# Shaping a nanobody against a DUF86 domain-containing protein

A phenylalanine sits in a loop near the end of the target, a DUF86 domain-containing protein from Bacillota, beside helices rich in charged side chains. This is the site that a 113-residue nanobody is designed to cover. All structures are computed, and every outcome comes from comparing modelled interfaces, with nothing measured.

Target sequence: MVNKDVLRKKVQYIEANLEKLAYLKQLSSQEFIEDFRNIETAKHLLQVSIEAMLDISNHIIARNRWGTPDKSADSIRLLREKGYFSEAEEELFTKMIKFRNRVVDLYHDINEKEVYKILQENLQDFSRFLKSIAKNNFSNPQK

Starting nanobody: QVQLQESGGGLVQPGGSLRLSCAASGTIVKLAAMGWYRQAPGKERELVASILTPRLTFYAESVEGRFTISRDNVKNTLYLQMNSLKPEDTAMYYCRDEIKDSWGQGTQVTVSS

Co-folded model of the target and the binder:
């Protein structure tokens, strides 16, 4: 049904990005802001990691024929309806998608303090997503 | 191509420990997603633990904190460390390649007082 090796590779990609983001998390706020490379790297890694989450979501939906999502948030809602996420988790992942859209659409409006706050408070949201993917797609004894 | 062989089962007293091994044979050096499952007599097979990446593992609620899944990519071997064993852990334990949906033959674990 789903291509498990494609999913595993995308999960590994997100995990590799999270390791790099965790490295940036260790910097003080002052250290983070002093070097534009920290800010640009954090924005990029957050963006591509959220894009990989969407790629995973769309792959699962397409391979199970659960619908045709028109927008990125539709994919998260469909997975919540199929039991992947709670409503609270759907809200968290929807906020991540909105952040990614801001990075793409409003590149210069993303403020360094907001990025630093995301590094300090929200990296575990990626881990929540990945655990649900693992539980629902790799750990099914019925298959 | 890949064949899975479990070992390390046996009879153990409650509170004891066992380490199960699952040897993978073939030319594939890095195992993809792997899992341990168990089936008690008269019950359906259930997930015990799975490992998707070295950092992403999942455990059944009944074994969390007591069992640890790991793997050694040099030896192509999947492990399940089982501590604080209980009679309800008695089952045939199977390893599984989650990508290819391939199963091992199983190893019996019996926990009796």

Numbering runs sequentially along each chain, without an antibody numbering scheme.

The phenylalanine is the target's F138, and its loop continues through S139, N140, P141 and K143. One helical stretch presents K4, D5, R8, V11, Q12, E15 and E19, and another presents L130, K131, A134 and K135. Each trial makes one edit to the incumbent, the best design so far.

## 1. I99W

With I99W in CDR3, predicted affinity falls sharply. The binder's isoleucine rests against the target's K4 and D5, whereas the tryptophan variant yields no reliable bound arrangement. A large, rigid indole may not fit here, though there are no trustworthy new contacts to confirm this. The starting design remains the incumbent.

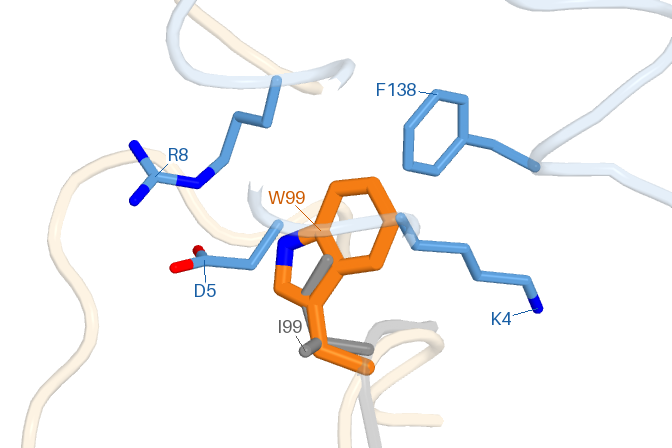
I99W is laid onto the earlier design's pose, with the old side chain gray, the new one orange and the target's K4, D5, R8 and F138 blue. Dashes in these pictures mark polar contacts in a single prediction; some don't hold up in repeat predictions, and the text doesn't count them.

## 2. L52V

The CDR2 edit L52V is favored by the calculation. Leucine and valine both lie against the target's A134 and F138, so the contacts alone do not explain the gain. Valine is shorter and branches nearer the backbone, which may let it keep this nonpolar contact with less crowding. V52 is carried forward.

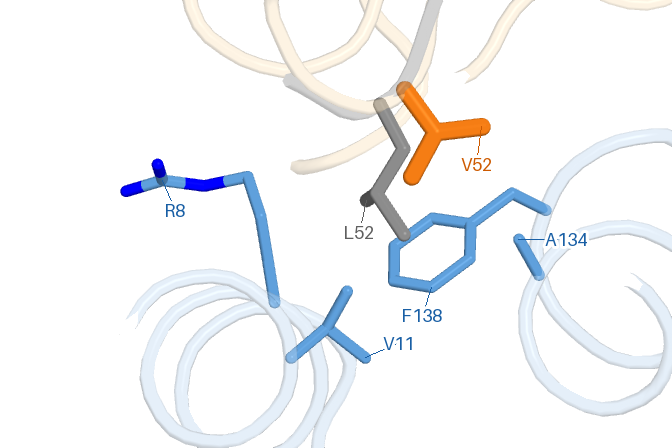
L52V is shown with the target's R8, V11, A134 and F138.

## 3. K30E

K30E, in CDR1, leaves predicted affinity about the same. The lysine has no persistent partner on the target, while the glutamate forms a salt bridge with the target's R8. An exposed charge pair may earn little, because both partners give up favorable interactions with water to form it. The incumbent keeps K30.

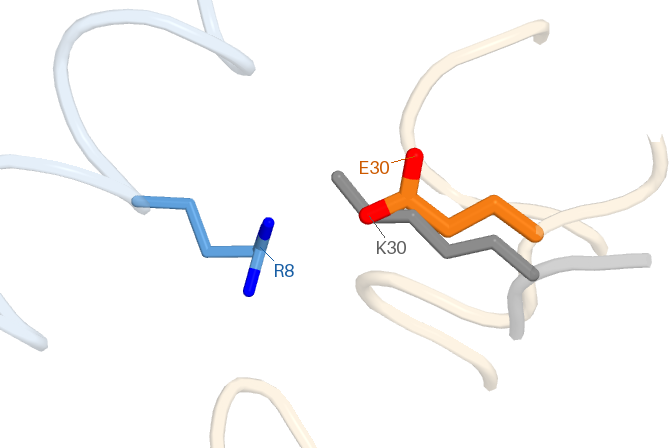
K30E is shown with the target's R8.

## 4. E98D

The calculation is essentially indifferent to E98D in CDR3. Like the glutamate, the aspartate makes a backbone hydrogen bond to the target's K4 and leans on F138. Shortening the side chain by one carbon preserves both its charge and its contacts, which fits the flat result. E98 stays.

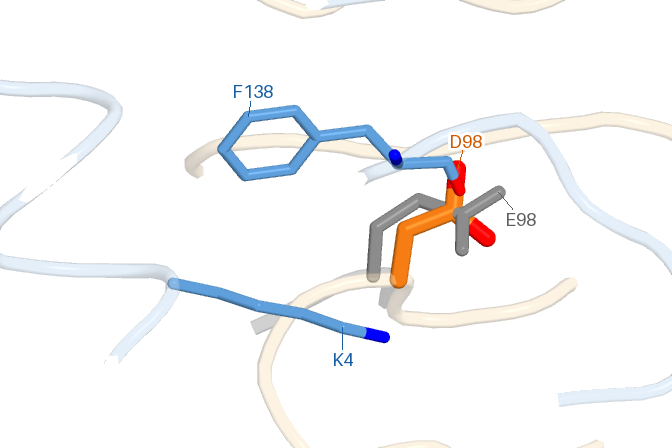
E98D is shown with the target's K4 and F138.

## 5. K30T

After K30T, the design is expected to bind about as well as the incumbent. Neither lysine nor threonine holds a lasting contact with the target. Positive, negative and neutral residues have now fared alike at this CDR1 position, suggesting that its side chain matters little. The edit is set aside.

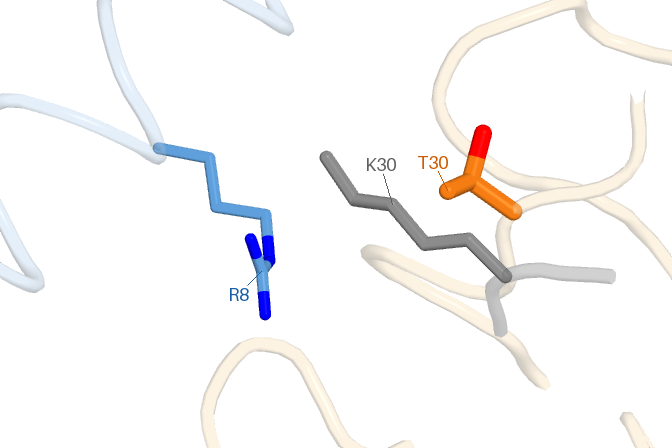
K30T is shown with the target's R8.

## 6. I99K

I99K is expected to make a much weaker binder. The isoleucine's contact with the target's K4 and D5 gives way to a complex that cannot be modelled with confidence. Lysine could in principle pair with D5, but it would also bring positive charge near K4 and R8. Since uncharged tryptophan fares poorly too, the shared problem may be the loss of a compact aliphatic shape. I99 is retained.

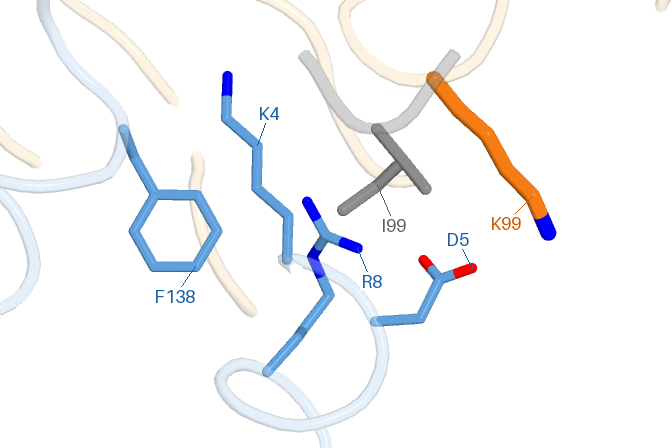
I99K is shown with the target's K4, D5, R8 and F138.

## 7. T53Y

Predicted affinity drops steeply with T53Y in CDR2. Threonine nestles against the target's Q12 and E15 and hydrogen-bonds to E15, while the tyrosine variant has no dependable docked position. Tyrosine also has a hydroxyl, but carries it at the far end of a ring, probably too far out to reproduce that bond. The incumbent is unchanged.

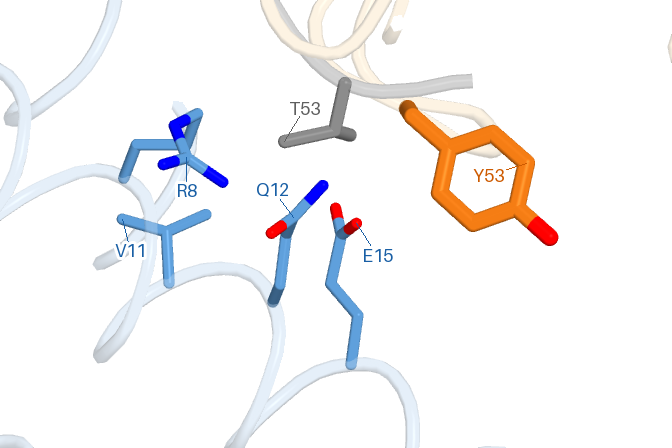
T53Y is shown with the target's R8, V11, Q12 and E15.

## 8. L31K

L31K, in CDR1, raises predicted affinity. The leucine has no regular contact with the target, whereas the lysine makes a backbone hydrogen bond to the target's R8. Elsewhere, the binder's A32 stops packing against R8, and its D101 loses a salt bridge with the target's K4.

Because the new bond involves backbone, the gain may reflect a shift in how CDR1 sits, or the benefit of replacing an idle hydrophobic side chain with a water-friendly one. K31 joins V52 in the incumbent.

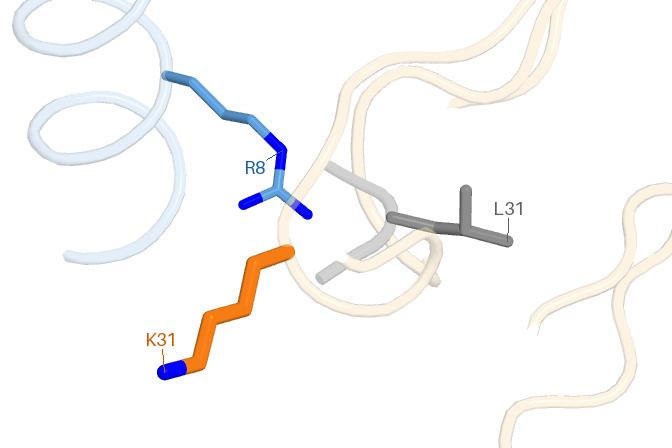
L31K is shown near the target's R8, with the old binder laid onto the new pose.

## 9. I99V

I99V makes no appreciable difference to predicted affinity. In the current incumbent, isoleucine touches the target's K4, D5 and R8. Valine keeps K4 and D5 but no longer reaches R8, apparently at little cost. Set beside tryptophan and lysine, this suggests that the position suits a small, branched, nonpolar residue. I99 stays in place.

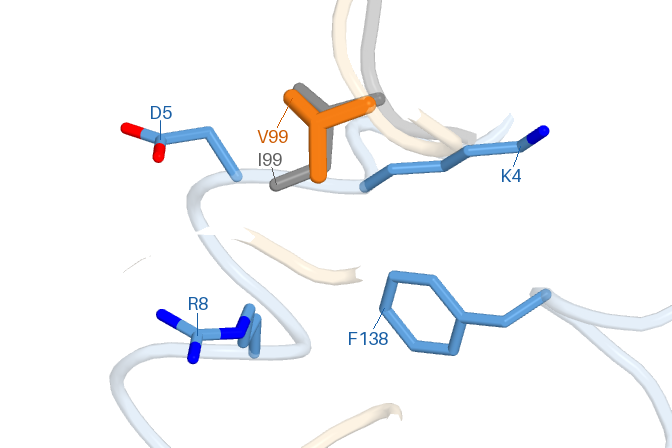
I99V is shown with the target's K4, D5, R8 and F138.

## 10. T53R

The calculation strongly disfavors T53R. Threonine's snug contact with the target's Q12 and E15, including the hydrogen bond to E15, is exchanged for an uncertain binding mode. Arginine looks like a natural partner for a glutamate, but charge matching helps only if the side chain fits. Both arginine and tyrosine are much larger than threonine, so limited room is a plausible explanation. T53 is kept.

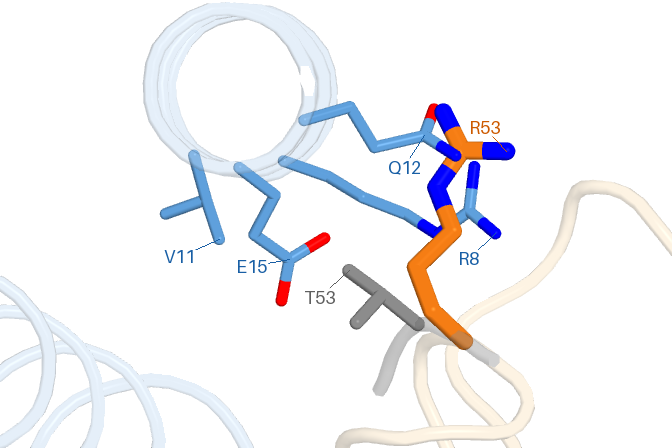
T53R is laid onto the earlier design's pose, with the target's R8, V11, Q12 and E15.

## 11. A33G

With A33G in CDR1, the nanobody is expected to be a far weaker binder. The alanine's methyl group sits against the target's F138, and without it no convincing complex emerges. Glycine removes that nonpolar contact and makes the backbone more flexible, and either effect could contribute. The incumbent keeps A33.

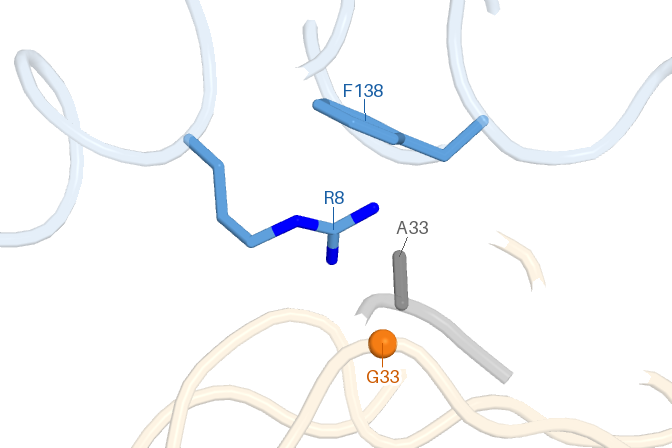
A33G is shown with the target's R8 and F138.

## 12. A33T

A33T lowers predicted affinity by a wide margin. Threonine still touches the target's F138 and adds a hydrogen bond to R8. The binder's T53 and L56 also pick up contacts with the target's V11 and A134, respectively. However, the binder loses the hydrogen bond from S50 to S139, the backbone bond from E98 to K4, and the contact of I99 with R8.

The extra bulk seems to shift the surrounding interface, costing more than the new bond returns. With glycine also disfavored, alanine appears to be the size this spot accommodates best, and it stays.

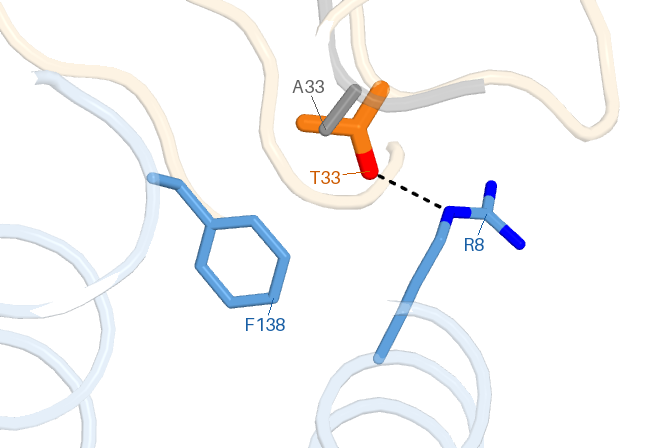
A33T is shown with the target's R8 and F138.

## 13. R96G

The CDR3 edit R96G is disfavored by the calculation. Arginine lies near the target's K4, a potentially repulsive pairing, but it also hydrogen-bonds to the backbone of the target's N140. Glycine has no stable contact at all. The arginine's hold on the target loop probably outweighs the repulsion, although glycine's flexibility could also play a part. R96 remains.

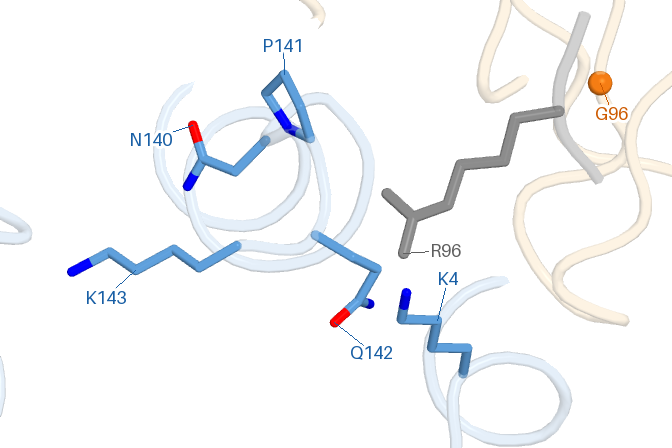
R96G is shown with the target's K4, N140, P141, Q142 and K143.

## 14. E98Q

Predicted affinity rises sharply with E98Q in CDR3. Glutamate makes a backbone hydrogen bond to the target's K4 and lies against F138. Glutamine keeps the packing but hydrogen-bonds to the backbone of F138 instead. Its amide can donate a hydrogen bond, which the charged forms of glutamate and aspartate cannot, and it should be easier to bury beside an aromatic ring.

The surroundings adjust as well. In the framework, the binder's Y37 gains a hydrogen bond to the backbone of the target's S139, and R45 meets P141. In CDR2, T53 reaches V11, while S50 loses its bond to S139, V52 leaves A134 and F58 leaves K131. The benefit may therefore come partly from a better overall seating on the target loop. Q98 enters the incumbent.

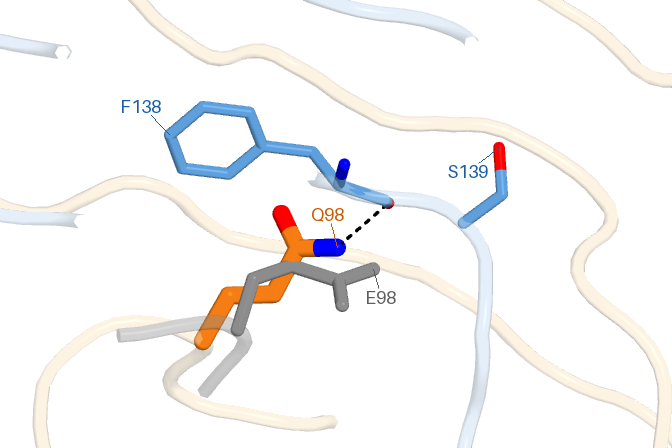
E98Q is shown with the target's F138 and S139.

## 15. F58Y

F58Y, in CDR2, leaves predicted affinity roughly level. Phenylalanine contacts the target's A134, K135 and F138, whereas tyrosine lies against K131 and K135, and the binder's V52 regains A134. The added hydroxyl seems to redistribute the packing without improving it. F58 is retained.

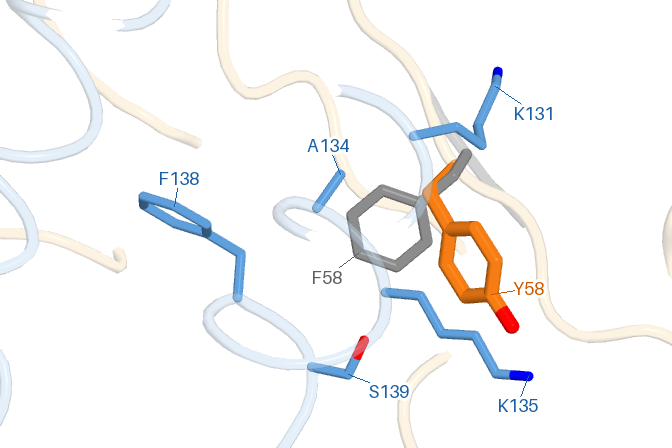
F58Y is shown with the target's K131, A134, K135, F138 and S139.

## The resulting design

The best design overall carries L31K, L52V and E98Q. It is expected to be a much stronger binder than the starting nanobody, and its interface is modelled with confidence.

Final sequence: QVQLQESGGGLVQPGGSLRLSCAASGTIVKKAAMGWYRQAPGKERELVASIVTPRLTFYAESVEGRFTISRDNVKNTLYLQMNSLKPEDTAMYYCRDQIKDSWGQGTQVTVSS

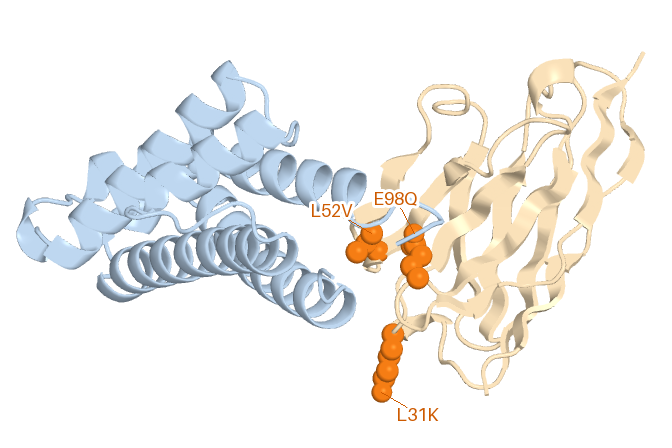
The whole final complex is shown with the target pale blue, the binder pale orange and the side chains that differ from the start as orange spheres.

## What this target wants from a binder

The predictions favor a close fit around the target's F138: alanine at binder position 33, valine over leucine at 52, either phenylalanine or tyrosine at 58, and neutral glutamine over an acid at 98. They also favor hydrogen bonds to the backbone of the target loop, supplied by the binder's Q98, R96 and Y37. Framework residues R45, L47 and W103, though never varied, add packing against that loop.

Along the helices, the predictions favor threonine at 53 beside the target's E15, and isoleucine or valine at 99 beside K4 and D5. The target's R8 is held through backbone hydrogen bonds involving binder positions 30 to 32 and 52, with lysine preferred to leucine at 31 and little preference at 30. The binder's R55 pairs with E19, and L56 covers L130, K131 and A134, although neither was tested.

The calculations argue against large or long side chains at 53 and 99, against shrinking or enlarging A33, and against stripping away the side chain of R96. An added salt bridge or hydrogen bond does not by itself raise predicted affinity here, so each new contact should be judged by how the rest of the interface settles around it.